Student: The target is a cysteine-rich CPCC domain-containing protein from Flavobacteriales, possibly just one domain of it: MDKNNHTSTSQCICCGYFSLEQKGAAEICTVCFWEDDGETDLDVISNPNVMTLREGRDNFLKFGAHDKQYIKDVVKNPETIFKKGNLPTY

The starting minibinder, 91 residues long, is: QSLKELSRGAAKLVKGDLSSEEARRMAREVIEEMVDLIIEVAPELREEAMELKRRGREALERSGEEAEEEIKEVLMELIQIAKSIKHAAQQ

This is the structural model for those sequences.
Amino acid sequence: MDKNNHTSTSQCICCGYFSLEQKGAAEICTVCFWEDDGETDLDVISNPNVMTLREGRDNFLKFGAHDKQYIKDVVKNPETIFKKGNLPTY
Amino acid sequence: QSLKELSRGAAKLVKGDLSSEEARRMAREVIEEMVDLIIEVAPELREEAMELKRRGREALERSGEEAEEEIKEVLMELIQIAKSIKHAAQQ
């Protein structure tokens, strides 16, 4: 099976990787640990993530997880496992 | 009540004002219920969960900003544990 067959059908809106098996299932992204709670507004606090999506995106760029407390939990080298797309704007 | 629902309640309490009696009652309830569920679904975390319960109980017996910060820290740590449990179950 090639890399494309490992790609999830759903994109994580925090990190951009196609790491989610199902949209709307409140799944936790293994790449950045963002929980997909359906909140798409960049500046509204996402309750399960305890920060805004903008904050989570900035954190992922800085240190590879939406929150520092998950750095040791996220998958390493996600680009070898998942496809990445442009982050949607809403 | 599930860990998911309890975690959402905990997050709201973290972002809110914990000076009211109602908010502190809700925090007590959420902490106790989350600890119970964590121990049920992840017994290997019993010691950590029980310590958080103790810290929460002690902080809830005090008042003031320092006590409020301690309650929020306990809630944040419980949210972290619940998130890790949920992630492990997804794998």

Where do they meet?

Tutor: On binder helix 1, Ala11 rests against target Asn47, and Lys15 against Ile45. Binder helix 4 supplies Met76, Gln80, Lys83, Lys86, His87 and Gln90. It faces a mixed target surface that includes nonpolar Ile28, Phe33 and Val50, aromatic Tyr70 and acidic Glu35. All structures here are models, and every effect on binding is a computed estimate, untested by experiment.

Student: Each trial edits the best design so far, the parent. What does K83R do?

Tutor: It ranks worse. Binder Lys83 lies against target Ile28, Phe33 and Tyr70, and hydrogen-bonds to Asn49, His66 and the Phe33 backbone. With arginine, the binder cannot be placed reliably. The charge is unchanged, so the shape of lysine's compact tip may matter.

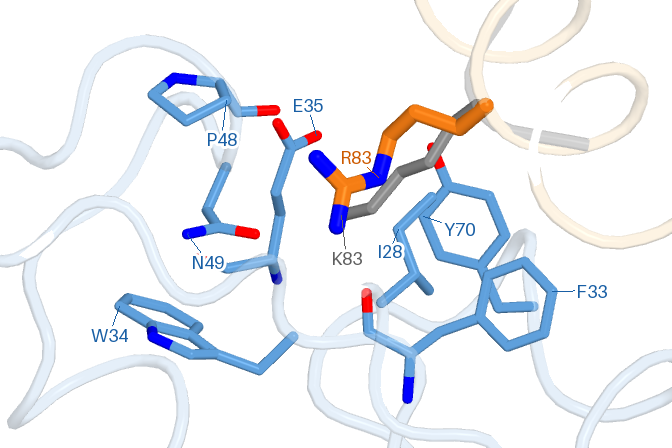
K83R laid onto the parent's pose, with the old side chain gray, the new one orange, and target residues including Ile28, Phe33, Asn49 and Tyr70 blue. Dashes in these pictures mark polar contacts in a single prediction; the text follows the consensus of the predictions, so the two can differ.

Student: What about Q90N?

Tutor: The calculation disfavors it. Binder Gln90 touches target Glu27 and Ile28 and hydrogen-bonds to the Ile28 backbone. Asparagine offers the same amide on a shorter arm and may not reach, though its modelled complex is too uncertain to confirm that.

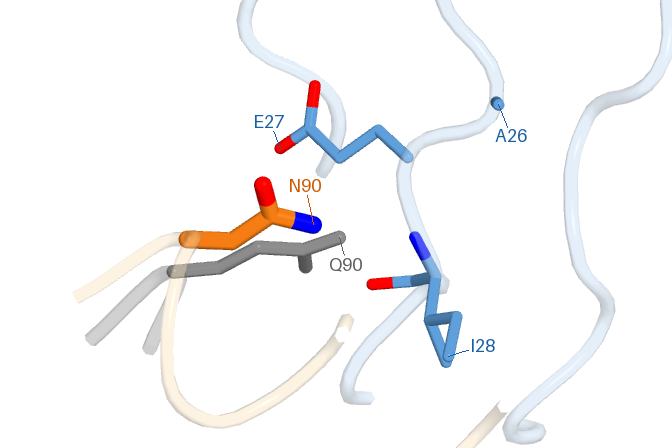
Q90N beside target Ala26, Glu27 and Ile28.

Student: And Q90M at the same position?

Tutor: Q90M ranks worse too, with no dependable docking. Methionine has roughly glutamine's reach but cannot donate a hydrogen bond to the target backbone, which suggests that length alone is insufficient.

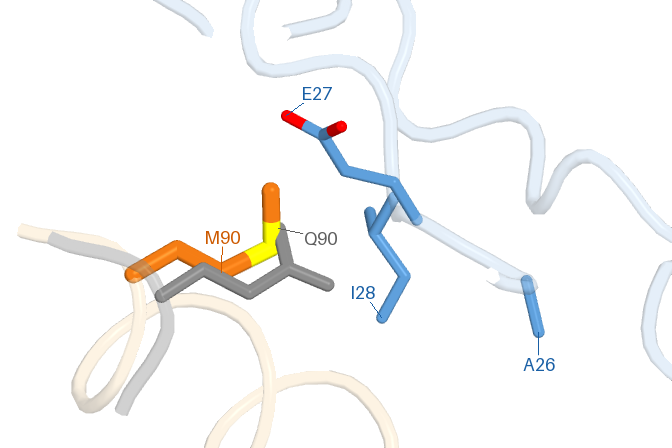
Q90M on the parent's pose, near target Ala26, Glu27 and Ile28.

Student: How does K83G fare?

Tutor: It ranks worse, so the starting design remains the parent. Glycine removes both the carbon chain that lies against the target's rings and the amino group that donates hydrogen bonds. It may also loosen helix 4. No trustworthy arrangement emerges.

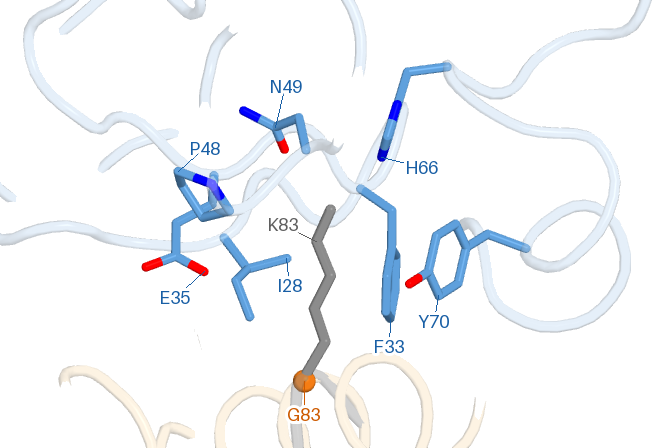
K83G on the parent's pose, among target Ile28, Phe33, Asn49, His66 and Tyr70.

Student: What happens with Q80I?

Tutor: This edit is favored and carries forward. Binder Ile80 meets the same target residues as glutamine, Gln69 and Tyr70. A nonpolar side chain plausibly suits the tyrosine ring better and costs less to remove from water. The gain comes even though binder Gln90 loses its packing against target Ile28.

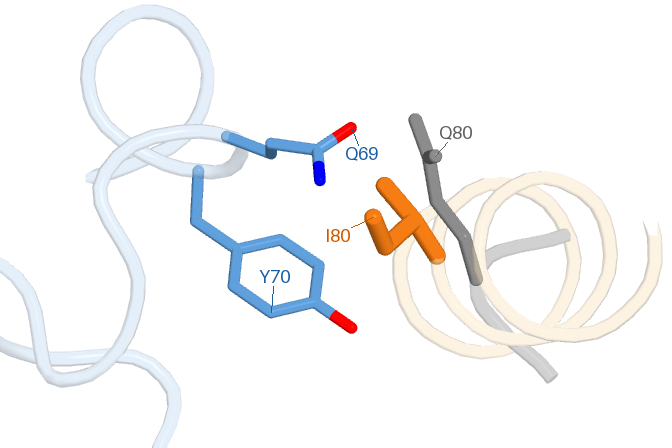
Q80I beside target Gln69 and Tyr70.

Student: Over on helix 1, what does A11K do?

Tutor: It ranks far worse. In the parent, binder Ala11 just grazes target Asn47 and Val50. There may be too little room for a long, charged side chain, but the variant's placement is too doubtful to demonstrate a clash.

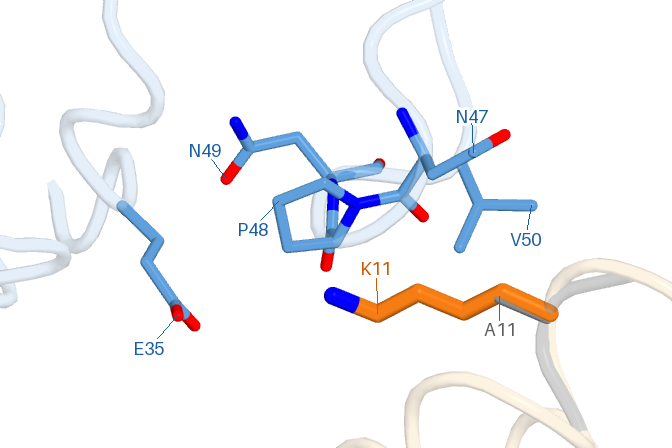
A11K on the parent's pose, near target Asn47, Pro48, Asn49 and Val50.

Student: And Q90V?

Tutor: The calculation strongly disfavors it. Binder Gln90 still hydrogen-bonds to the target Ile28 backbone in this parent. Valine's short side chain cannot do that, and its branching near the backbone suits helices poorly. Either could contribute, and the model settles on no convincing complex.

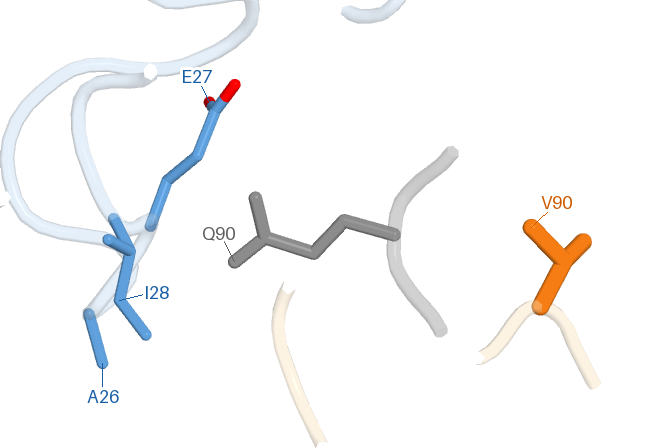
Q90V on the parent's pose, beside target Ala26, Glu27 and Ile28.

Student: What comes of K15L?

Tutor: It ranks far better and becomes the parent. Binder Lys15 touches target Ile45 and hydrogen-bonds to Asn47. Leucine gives up that bond but nestles against both Ile45 and Val50. Covering this nonpolar patch with an uncharged side chain is probably worth more than the lost bond. Binder Gln90 also regains its packing against target Ile28.

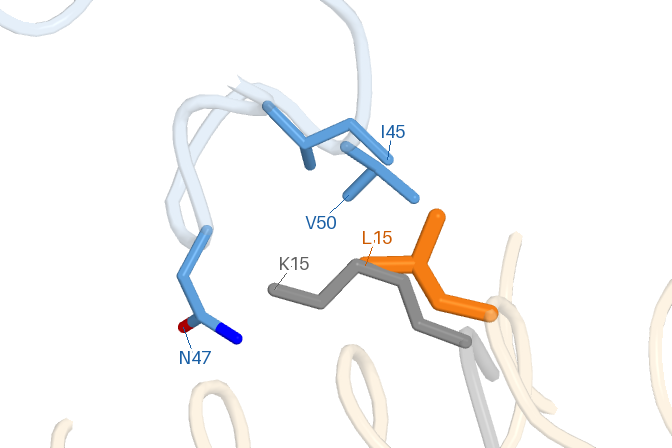
K15L with target Ile45, Asn47 and Val50.

Student: How do A11T and S84W do together?

Tutor: The pair ranks far worse. Binder Thr11 keeps alanine's contact with target Asn47 and adds Val50, while binder Val14 loses its own contact with Val50. Binder Trp84 presses against target Asp73, where serine only brushes Phe33, Tyr70 and Asp73. Threonine may crowd its neighbor, or tryptophan may shield an acid from water; this trial cannot separate the two.

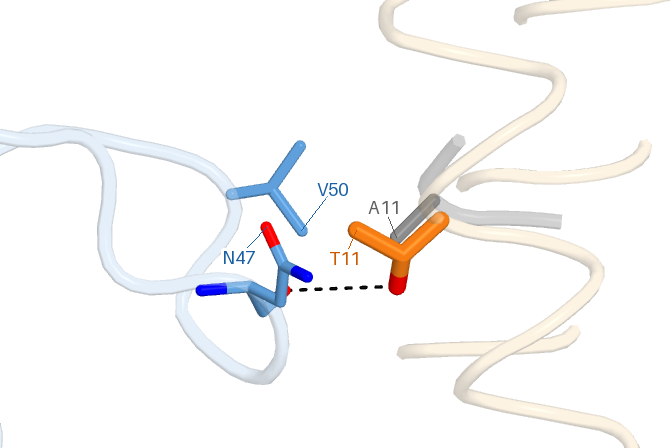
A11T beside target Asn47 and Val50.

Student: What about R8D with K12S?

Tutor: Together they are favored, and both are kept. Before, binder Arg8 only skims target Glu35, Asn47 and Pro48, and binder Lys12 hardly reaches Asn47. Now Asp8 makes a backbone hydrogen bond to Asn47, and Ser12 bonds to it too. Target Glu35 also gains a salt bridge with binder Lys4 and contact with binder Lys83. Shorter side chains may let helix 1 settle closer, but neither edit can be credited alone.

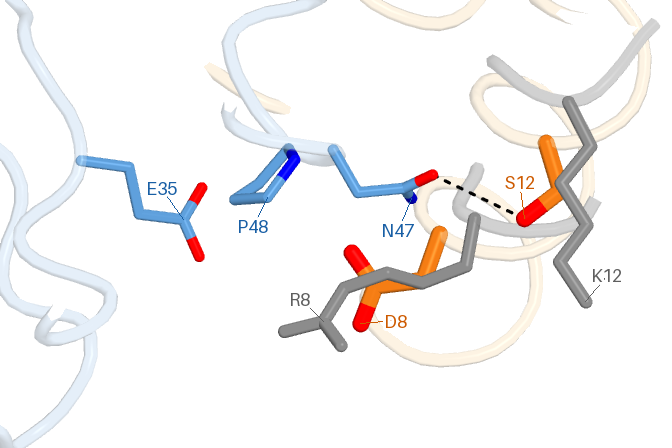
R8D and K12S with target Glu35, Asn47 and Pro48.

Student: How does A11S compare?

Tutor: It ranks about the same, so alanine stays. Binder Ser11 keeps the contact with target Asn47 and adds a hydrogen bond to its backbone. A small residue apparently fits, and the new bond may only repay the cost of taking a hydroxyl out of water.

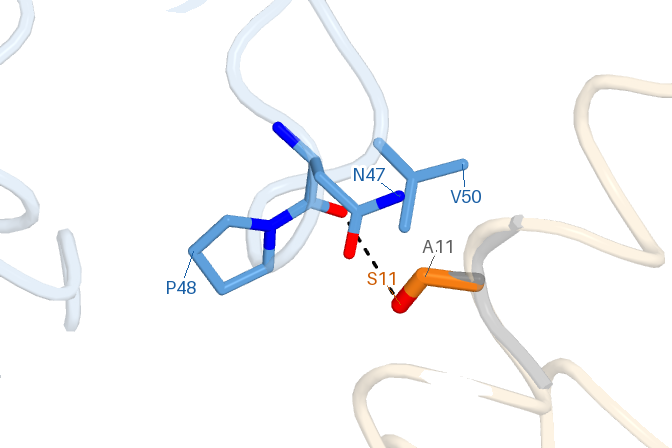
A11S near target Asn47, Pro48 and Val50.

Student: And A11R combined with K83R?

Tutor: That combination is strongly disfavored. Binder Arg11 spreads beyond target Asn47 onto Pro48 and Val50. Binder Arg83 keeps lysine's hydrogen-bond partners, adds a bond to target Tyr70 and a salt bridge with Glu35, but stops packing against Phe33. Binder Lys4 loses its bridge to Glu35, and binder Gln90 its packing against target Ile28. New contacts need not mean a better fit. K83R was disfavored alone on an earlier parent, but each edit's share here is unknown.

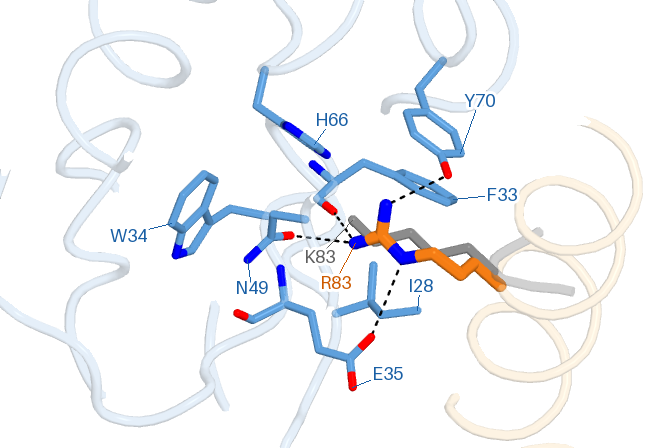
K83R among target Ile28, Phe33, Glu35, Asn49, His66 and Tyr70.

Student: What does K83V do?

Tutor: It ranks far worse. Binder Val83 holds no lasting contact with the target, and the binder shifts position. Losing lysine's packing and its bonds to target Phe33, Asn49 and His66 seems to remove an anchor that sets the binder's placement.

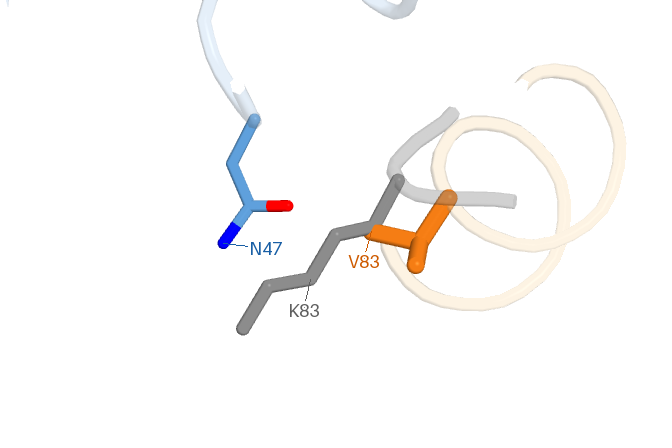
K83V with the old binder laid onto the new pose, showing target Asn47.

Student: What about the charge reversal K4D?

Tutor: The ranking is essentially unchanged, and Lys4 stays. The binder trades a salt bridge with target Glu35 for two negative charges close together, so the contacts do not explain the result. Perhaps water screens this pair.

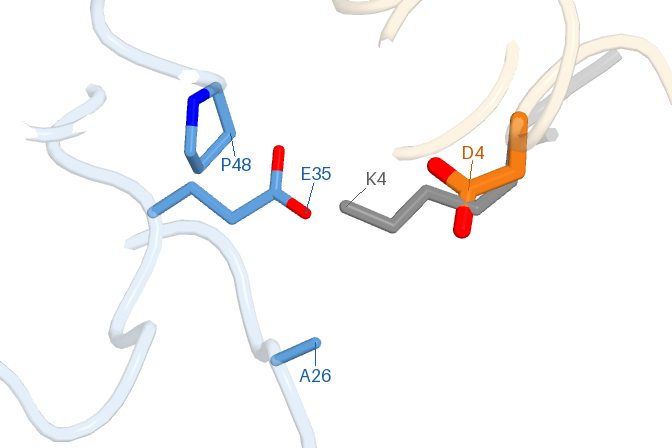
K4D near target Ala26, Glu35 and Pro48.

Student: How do M76R and H87R fare as a pair?

Tutor: They rank worse. Binder Met76 lies against target Val50, whereas Arg76 finds no stable partner. Binder Arg87 reproduces histidine's contacts with target Ile28, Thr30 and Phe33, including the hydrogen bond to Thr30. Binder Lys83 also loses touch with target Glu35. The missing nonpolar contact at 76 is a plausible cause, though neither edit is tested alone.

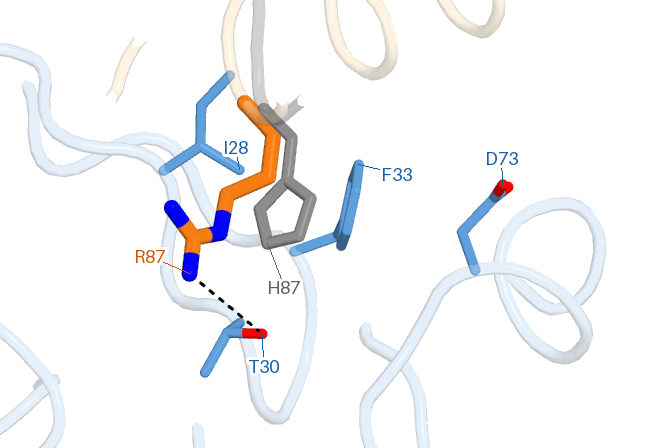
H87R with target Ile28, Thr30, Phe33 and Asp73.

Student: And S12H?

Tutor: It comes out about level with the parent, which keeps serine. Binder His12 only grazes target Asn47, where Ser12 makes a hydrogen bond. That bond therefore seems to contribute little by itself.

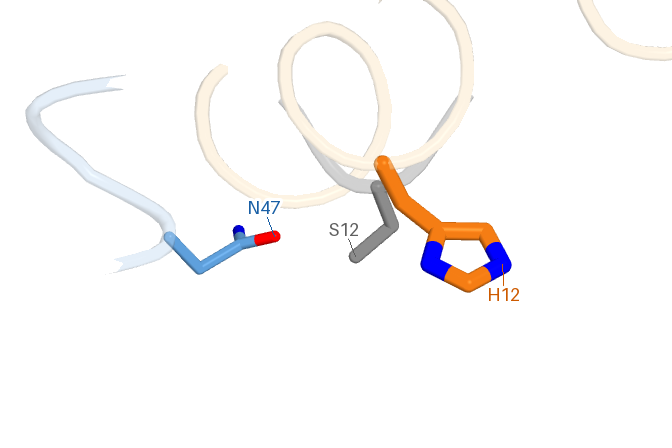
S12H beside target Asn47.

Student: What happens with K86R?

Tutor: The calculation favors it, and it is kept. Binder Arg86 retains lysine's contact with target Ile28 and salt bridge with Glu35, but drops the hydrogen bond to the Ala26 backbone. Binder Lys4 now touches Ala26, while binder Lys83 stops packing against Glu35. Arginine's broad charged group may pair better with the acid, though the contacts alone do not account for the gain.

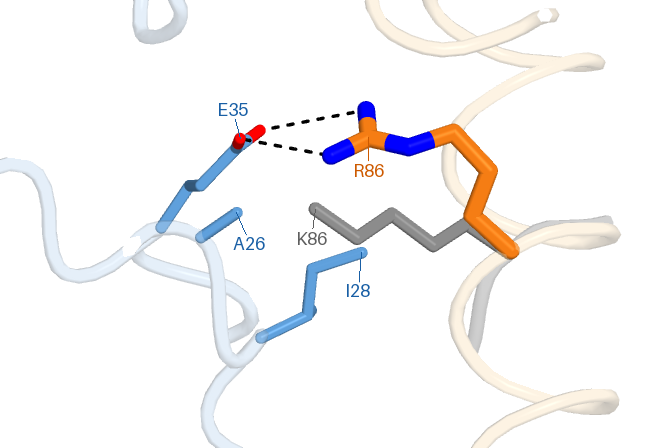
K86R with target Ala26, Ile28 and Glu35.

Student: Which design ranks best overall?

Tutor: The one carrying R8D, K12S, K15L, Q80I and K86R. It ranks far better than the start, and its interface is predicted with confidence. Its sequence is: QSLKELSDGAASLVLGDLSSEEARRMAREVIEEMVDLIIEVAPELREEAMELKRRGREALERSGEEAEEEIKEVLMELIIIAKSIRHAAQQ

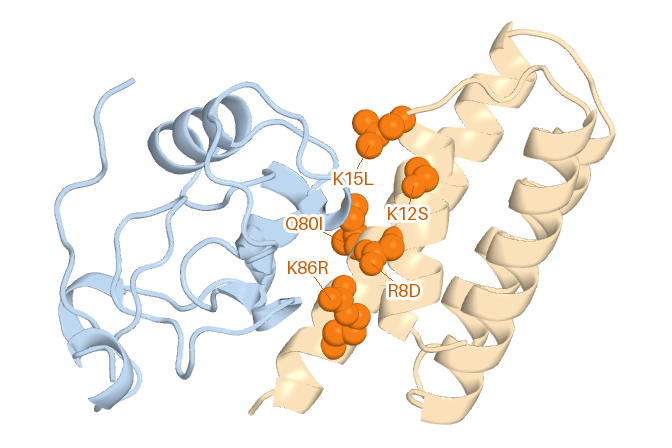
The whole final complex, with the target pale blue, the binder pale orange, and side chains that differ from the start as orange spheres.

Student: So what does this target want from a binder?

Tutor: On binder helix 4, the predictions favor lysine at 83, lying along target Ile28, Phe33 and Tyr70 and bonding to Asn49, His66 and the Phe33 backbone. They favor glutamine at 90 for the target Ile28 backbone, arginine at 86 beside target Glu35, and isoleucine at 80 against target Tyr70. Binder Met76 and His87 are worth keeping, on the evidence of one joint replacement.

On helix 1, they favor leucine at 15 over target Ile45 and Val50, and a small residue, alanine or serine, at 11. Binder Asp8 and Ser12 are favored as a pair beside target Asn47, although 12 tolerates histidine, and position 4 accepts either lysine or aspartate.

The predictions argue against replacing binder Lys83 or Gln90, even with close chemical relatives, and against a long, charged residue at 11. Around target Ile45 and Val50, they favor keeping the binder's side chains nonpolar.